A nanobody against the conjugative transfer protein TraE

The starting design is a 126-residue nanobody set against TraE, a plasmid conjugative transfer protein from Gammaproteobacteria. Every structure and every verdict on binding here comes from prediction, not measurement.

Target sequence: MVVSGACAQSRPGVRGMRESRYRSLLAETLWRRNLWMAVALAMAVSNMGLAYWVINTDVREKTIVIPPVFEKTFWVHGDEVSPEYLEQMAVFFASLALTYNPDNIDHQVGLFLRYADSKSYGALAAKLQGDAQKIKRNRLSSVFYPQEIRLKGQQAALTGQLTTLVGNKQTEQRQARFLIRFVYRDGRLFVSKFTEVQDSANPFATDGDTAEPES

Starting design: AVQLQASGGGFVQPGGSLRLSCAASGFTFSSYLMGWFRQAPGKEREFVSAISLAGLLPYYADSVKGRFTISRDNSKNTVYLQMNSLRAEDTATYYCARAKYSDSRYSYLPERYGVWGQGTQVTVSS

The predicted pose of the binder on its target:
Amino acid sequence: MVVSGACAQSRPGVRGMRESRYRSLLAETLWRRNLWMAVALAMAVSNMGLAYWVINTDVREKTIVIPPVFEKTFWVHGDEVSPEYLEQMAVFFASLALTYNPDNIDHQVGLFLRYADSKSYGALAAKLQGDAQKIKRNRLSSVFYPQEIRLKGQQAALTGQLTTLVGNKQTEQRQARFLIRFVYRDGRLFVSKFTEVQDSANPFATDGDTAEPES
Amino acid sequence: AVQLQASGGGFVQPGGSLRLSCAASGFTFSSYLMGWFRQAPGKEREFVSAISLAGLLPYYADSVKGRFTISRDNSKNTVYLQMNSLRAEDTATYYCARAKYSDSRYSYLPERYGVWGQGTQVTVSS
Repeated sequence: MVVSGACAQSRPGVRGMRESRYRSLLAETLWRRNLWMAVALAMAVSNMGLAYWVINTDVREKTIVIPPVFEKTFWVHGDEVSPEYLEQMAVFFASLALTYNPDNIDHQVGLFLRYADSKSYGALAAKLQGDAQKIKRNRLSSVFYPQEIRLKGQQAALTGQLTTLVGNKQTEQRQARFLIRFVYRDGRLFVSKFTEVQDSANPFATDGDTAEPES
Repeated sequence: AVQLQASGGGFVQPGGSLRLSCAASGFTFSSYLMGWFRQAPGKEREFVSAISLAGLLPYYADSVKGRFTISRDNSKNTVYLQMNSLRAEDTATYYCARAKYSDSRYSYLPERYGVWGQGTQVTVSS
């Protein structure tokens, strides 16, 4: 049986070293090119990711493109906005006008008056700024907790608990009802009236309309 | 077709939690007050909770205040009822309903609701 000694490898000699060095230089050059190409690709992907992020953060345009429910409510009457938007704005305006302390009332009134209808601005400003002076002078605070809302056309009636404080001591807690009348003009919602009402059955009677059914 | 599909019911031990969902289709969801009612076998339908159009004004029966939380997601046309600290007396079929009117007054009355879901069973048992 012949034992094969062919497994012992003789070294290629000097030629092998020259070929190995030459291949090493080529591999280093190609490897560096591929590395820079990989870096460039990574930067391109990052830029595309950032561009995608920027496009997706523009929420305004997406809201405009797909509003069939909002369009139906919005376009049906021209001058009227959807009831759920009126609810949001009614609660917001109540918080500005009815939840305050002496330190923030000027700010609250200022925000409220930015939404006042131009025809009603003078009356709203006189009432709210006059109340603000009384609030600061007497150190009054107030919190309004809305409990019930009624919507009729472009009007909202909020019923809730009004808590009044002098300094840090509660002095009064009562049920109160407020009527807010809206006007939609030039793509924007304005307040034309904000007043406390006493008639819980028909808070909208100031328009001459009869109340919704009482059942 | 107007549809309300309630889901999320099941069996739970006393003190456990469940979250009910009611998926709405076929109408403008954000324009309607939504409610939850329940009915145990042999009993009348009982008001559980209701929620205003934008979700800002929740209403609760006294028996569930502090334990149940109603919410809605108008982008998903879904109203939810998170039920915590469940008791044996909460065992019932739970129905979601769409109110006839936007007025939140009398939202505890079943007569104020014009569209009803099929219901989902909630069973609280040790």

Numbering runs sequentially along each chain and follows no antibody scheme. Residues belong to the nanobody unless marked as the target's.

In CDR2, S52 and the backbone of L53, A54 and L56 hydrogen-bond to target E87, on a helix, while S30 of CDR1 bonds to target E84. L57, Y59 and S104 lie along the strand formed by target P146 to L151. In CDR3, D103 makes a salt bridge with target R150, and R105 makes one with target E214. Each mutant is built on the best design so far, the parent sequence, and compared with it.

1. This mutant changes D to Y at position 103 and R to F at position 105. The predicted effect is strongly negative. Aromatic rings cannot replace the salt bridges to target R150 and E214, and the nanobody has no reliable placement. Lost charge or added bulk at either position could be responsible.

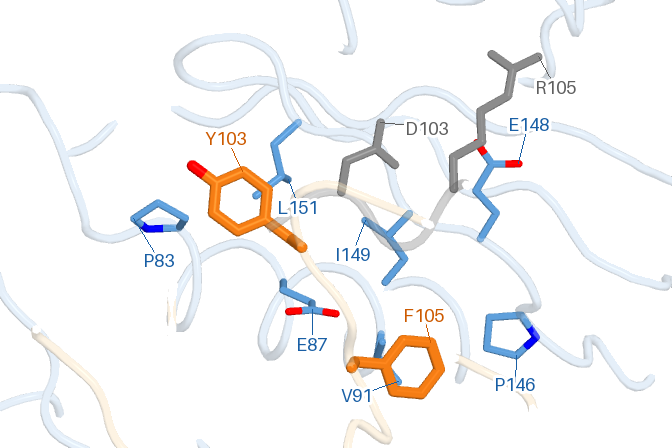
D to Y at position 103 and R to F at position 105, with old side chains gray, new ones orange, and target residues, including E148, I149 and L151, blue. These views use one predicted model apiece and draw its polar contacts as dashes; the description keeps to bonds found in a majority of the models.

2. With S to G at position 30 and S to T at position 104, the predicted effect is positive. G30 gives up the hydrogen bond to target E84 and only grazes it. T104 keeps serine's hydrogen bonds to the backbone of target I149 and also packs against that residue. Threonine's branched side chain may suit strand pairing, though its contribution is not isolated. Both substitutions enter the parent sequence.

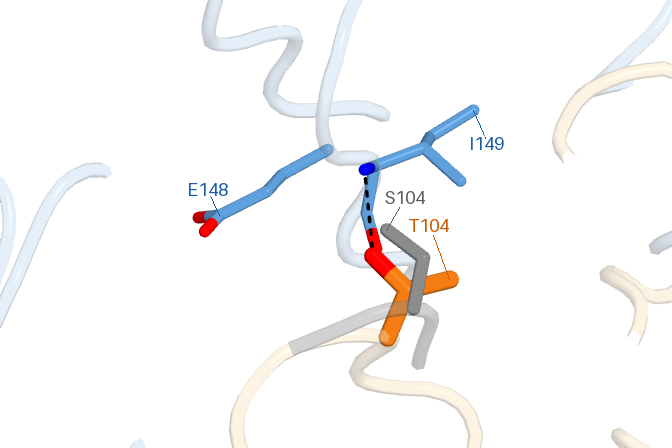
S to T at position 104, beside target E148 and I149.

3. Next come S to G at position 31, A to G at position 99 and S to P at position 102. Their predicted effect is positive, and all are kept. S102 hydrogen-bonds to the backbone of target L151; P102 makes a backbone-to-backbone bond there and rests against the leucine. Proline plausibly adds nonpolar contact while stiffening the loop. Position 31 stays at the fringe and position 99 has no steady contact, but either could contribute indirectly.

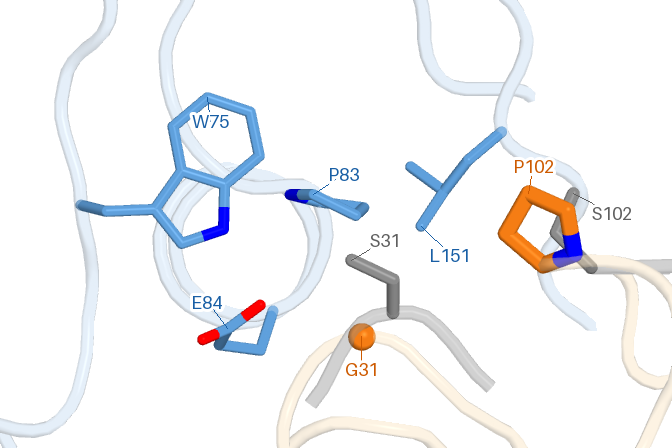
S to P at position 102 and S to G at position 31, with target W75, P83, E84 and L151.

4. Changing R to N at position 105 and L to K at position 109 has an essentially neutral predicted effect. N105 loses most of arginine's packing on target E148 and R150, but removes a positive charge near the latter. K109 gains contact with target S215, and D103 replaces P102 in bonding to the backbone of target L151. Gains and losses may cancel. The parent sequence stays.

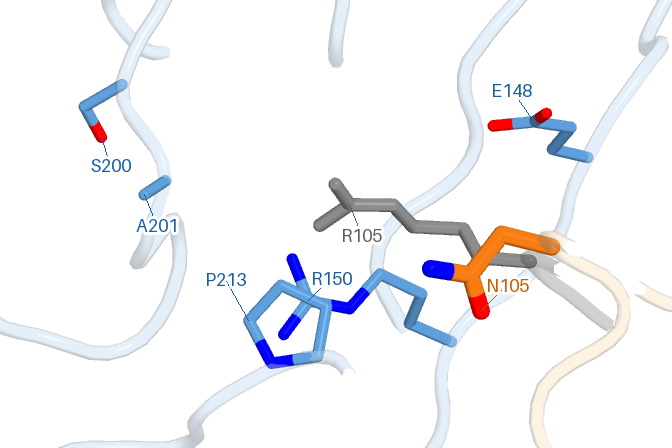
R to N at position 105, near target E148, R150 and S200.

5. The substitutions are P to M at position 102 and D to L at position 103, and the predicted effect is large and negative. No dependable bound arrangement emerges. The mutant removes both the ring that rests on target L151 and the carboxylate that pairs with target R150. Leucine is close to aspartate in size, but cannot balance an arginine's charge.

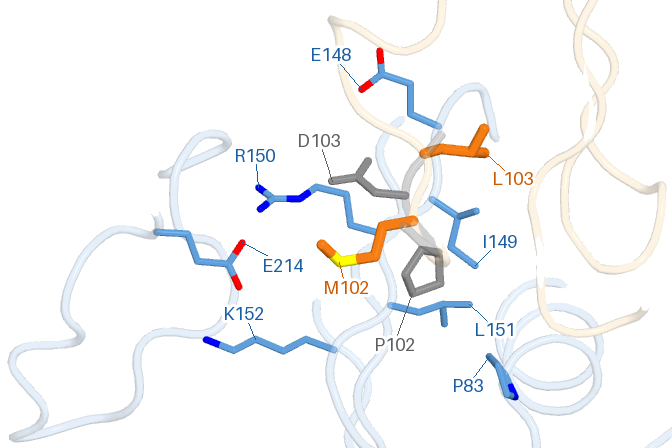
P to M at position 102 and D to L at position 103, laid onto the parent's pose near target I149, R150 and L151.

6. Combining G to N at position 31, L to R at position 53 and A to L at position 54 gives a sharply negative predicted effect. In the parent, L53 lies on target P83 and E84, and A54 fits against target E84, E87 and Q88. The mutant cannot be placed with confidence. Arginine might seem suited to this acidic helix, but larger side chains may keep the loop's backbone from reaching target E87.

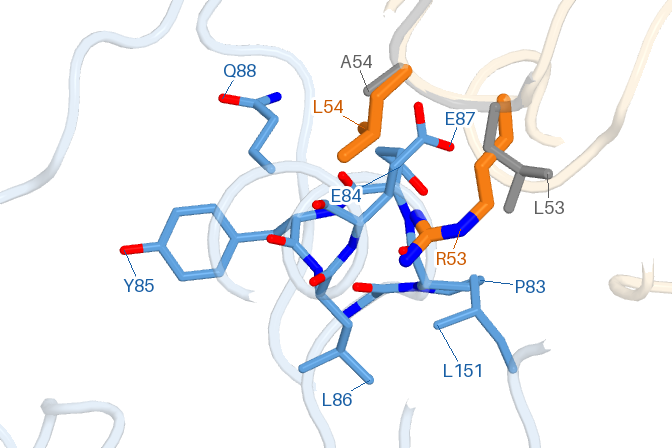
A to L at position 54 and L to R at position 53, overlaid on the parent's pose with target P83, E84, E87 and Q88.

7. For L to I at position 33 with L to R at position 109, the predicted effect is positive. Neither position touches TraE steadily before or after, so the contacts do not explain the gain. Both substitutions are carried forward.

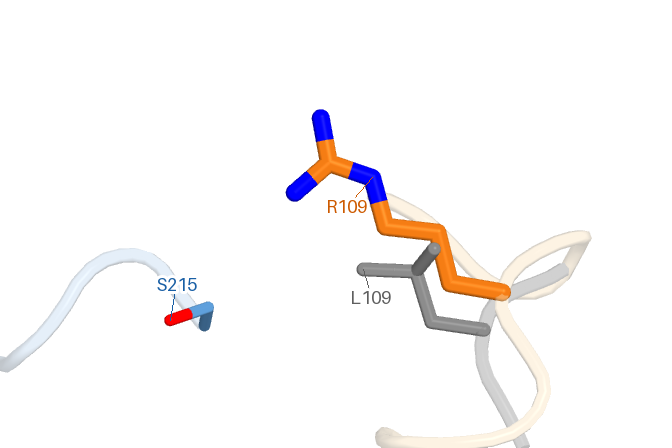
L to R at position 109, with target S215.

8. This mutant carries L to V at position 57 and Y to W at position 59. Its predicted effect is strongly negative. V57 still packs along the target strand, but W59 lacks tyrosine's hydroxyl and loses the hydrogen bond to the backbone of target Q147. Farther along, P102 loses its bond and packing with target L151. New R105 contacts with target E148 and A201 apparently fail to offset these losses along the strand.

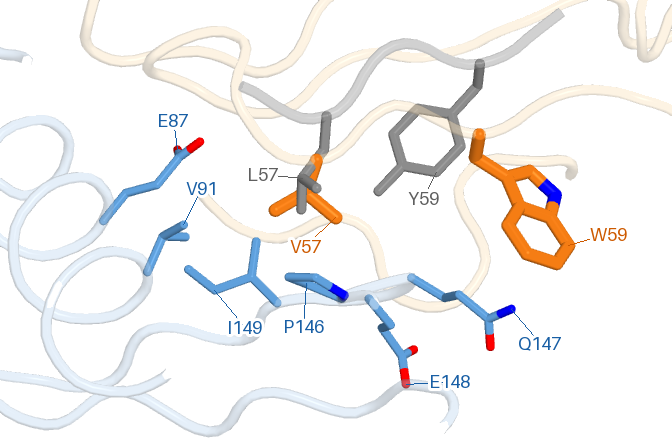
L to V at position 57 and Y to W at position 59, with target P146, Q147, E148 and I149.

9. Substituting S to R at position 52 and L to H at position 57 has a large negative predicted effect. The small hydroxyl that bonds to target E87 gives way to a long side chain, and a polar ring replaces the leucine lying on target P146, E148 and I149. The resulting pose is uncertain. Crowding at the helix and poorer packing on the strand are both plausible causes.

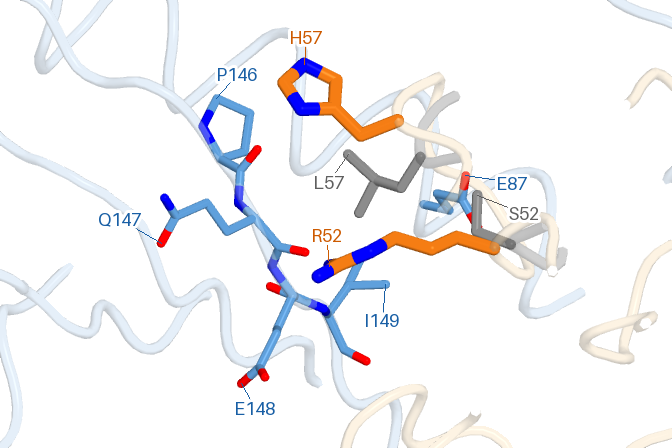
L to H at position 57 and S to R at position 52, set on the parent's pose with target E87, P146, E148 and I149.

10. G to S at position 30 and P to S at position 102 restore two starting residues. The predicted effect is strongly negative. S30 regains its hydrogen bond and packing with target E84, and R105 picks up target E148, but S102 scarcely reaches target L151. This suggests that proline's hold on the strand matters more than the recovered bond, although the serine at position 30 may carry its own cost.

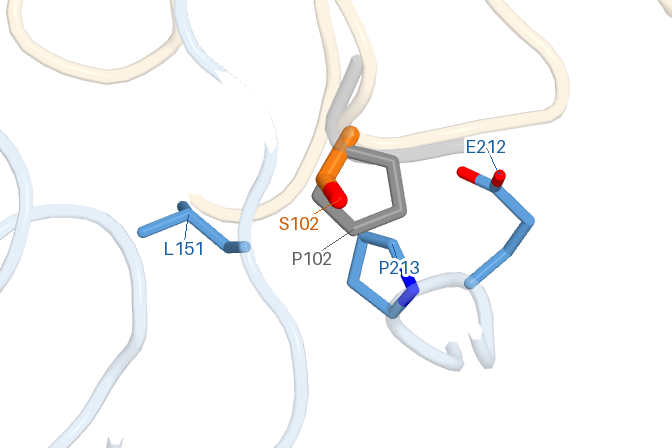
P to S at position 102, with target L151, E212 and P213.

11. With G to Y at position 30 and R to W at position 105, the predicted effect is heavily negative. Tyrosine adds bulk where glycine just brushes target E84. Tryptophan replaces an arginine that packs on target R150 and pairs with target E214. No trustworthy pose results. Since the mutant containing N105 is tolerated, bulk at either site seems a likelier cause than loss of the arginine alone.

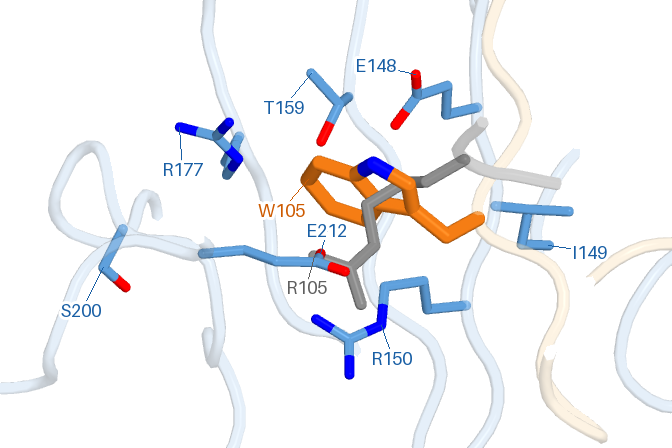
R to W at position 105, among target E148, R150, R177 and E212.

12. Here the substitutions are T to I at position 104 and R to K at position 112, with a strongly negative predicted effect. In the parent, T104 bonds to the backbone of target I149, and R112 to that of target E214. Isoleucine keeps threonine's branching but lacks its hydroxyl, and lysine offers fewer hydrogen-bond donors than arginine. Either loss might explain why the mutant finds no reliable seat.

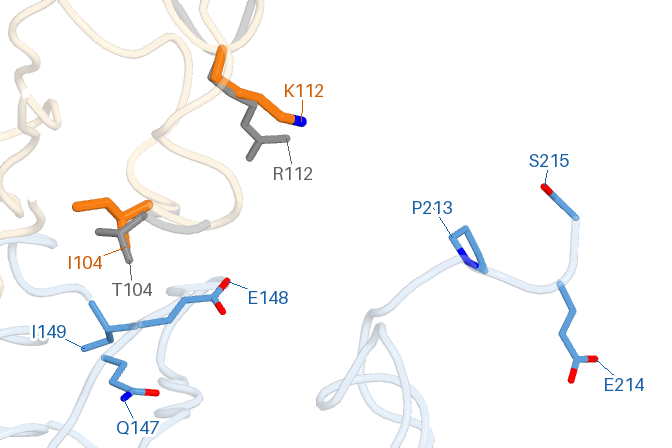
T to I at position 104 and R to K at position 112, with target E148, I149 and E214.

13. This mutant combines L to N at position 53, L to N at position 57 and Y to A at position 106. The predicted effect is large and negative. Polar amides replace the leucines packed on the target's helix and strand, and alanine cannot reproduce the hydrogen bond and packing of Y106 with target E214. The complex is no longer confidently modelled, perhaps because several supports go at once.

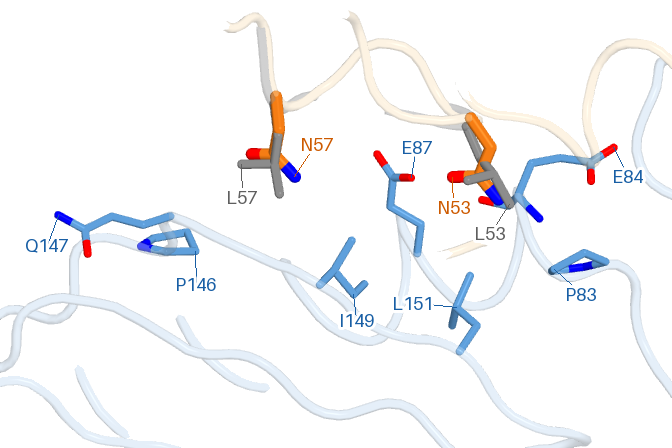
L to N at positions 53 and 57, laid onto the parent's pose with target P83, E84, P146 and I149.

14. Pairing G to S at position 30 with R to E at position 105 has a negative predicted effect. E105 trades the salt bridge with target E214 for one with target R177, and repulsion from target R150 for repulsion from target E148. Either charge thus meets a like charge here. S30 bonds to target E84 again, but A54 stops packing on it, and the bond to target L151 passes from P102 to D103. Which shift causes the decline is unclear.

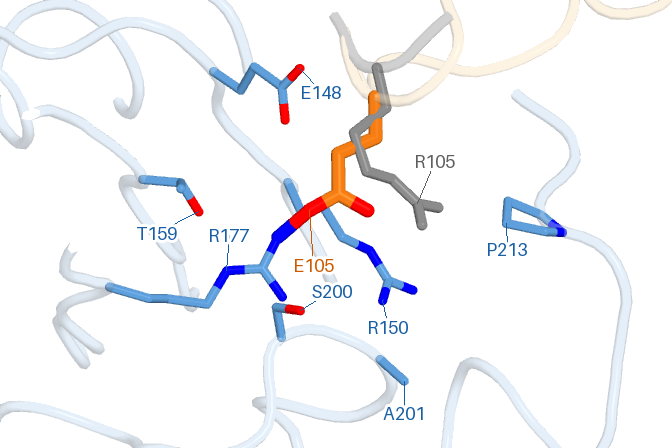
R to E at position 105, near target E148, R150 and R177.

15. For G to P at position 55 with Y to F at position 106, the predicted effect is strongly negative. G55 hardly contacts target E87, but sits in the turn whose backbone bonds to it, and proline may distort that turn. Phenylalanine lacks the hydroxyl that probably bonds to target E214. No reliable pose is available to distinguish these explanations.

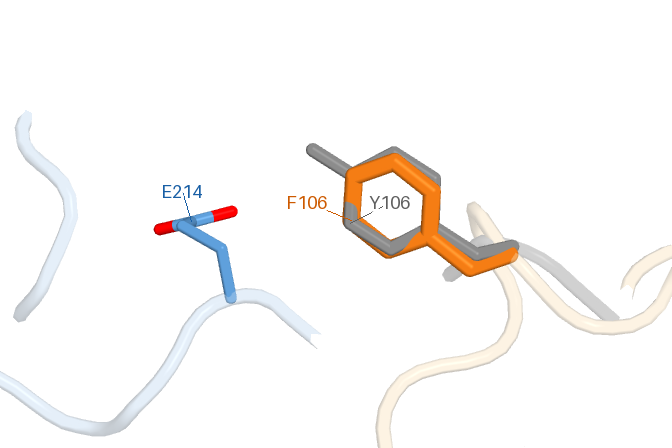
Y to F at position 106, overlaid on the parent's pose with target E214.

The best design is mutant 7, whose predicted effect relative to the start is strongly positive. It carries S to G at positions 30 and 31, L to I at position 33, A to G at position 99, S to P at position 102, S to T at position 104 and L to R at position 109.

Final design: AVQLQASGGGFVQPGGSLRLSCAASGFTFGGYIMGWFRQAPGKEREFVSAISLAGLLPYYADSVKGRFTISRDNSKNTVYLQMNSLRAEDTATYYCARGKYPDTRYSYRPERYGVWGQGTQVTVSS

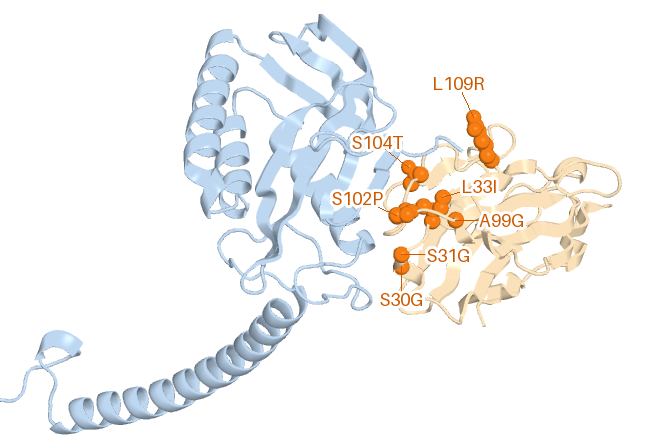
The whole final complex, with TraE pale blue, the nanobody pale orange, and side chains that differ from the start as orange spheres.

The predictions favor a binder that holds TraE's helix and strand together, though preferences at single positions are inferences, since every mutant combines substitutions. At the helix, they favor a compact turn of S52, A54 and G55 around target E87, with L53 and L56 supplying nonpolar packing. Along the strand, they favor leucine at 57, tyrosine at 59 and threonine at 104 for packing and bonds to the target backbone, proline at 102 against target L151, and an acidic residue at 103 facing target R150. Y106 and R112 offer hydrogen bonds to target E214.

Glycine at 30 and 31 accompanies predicted gains, and position 105 appears to accept arginine or a small neutral amide. The predictions disfavor crowding or stiffening the CDR2 turn, making leucines 53 and 57 polar, placing aromatic rings at 30 or 105, and stripping away the polar groups at 59, 103, 104 and 106.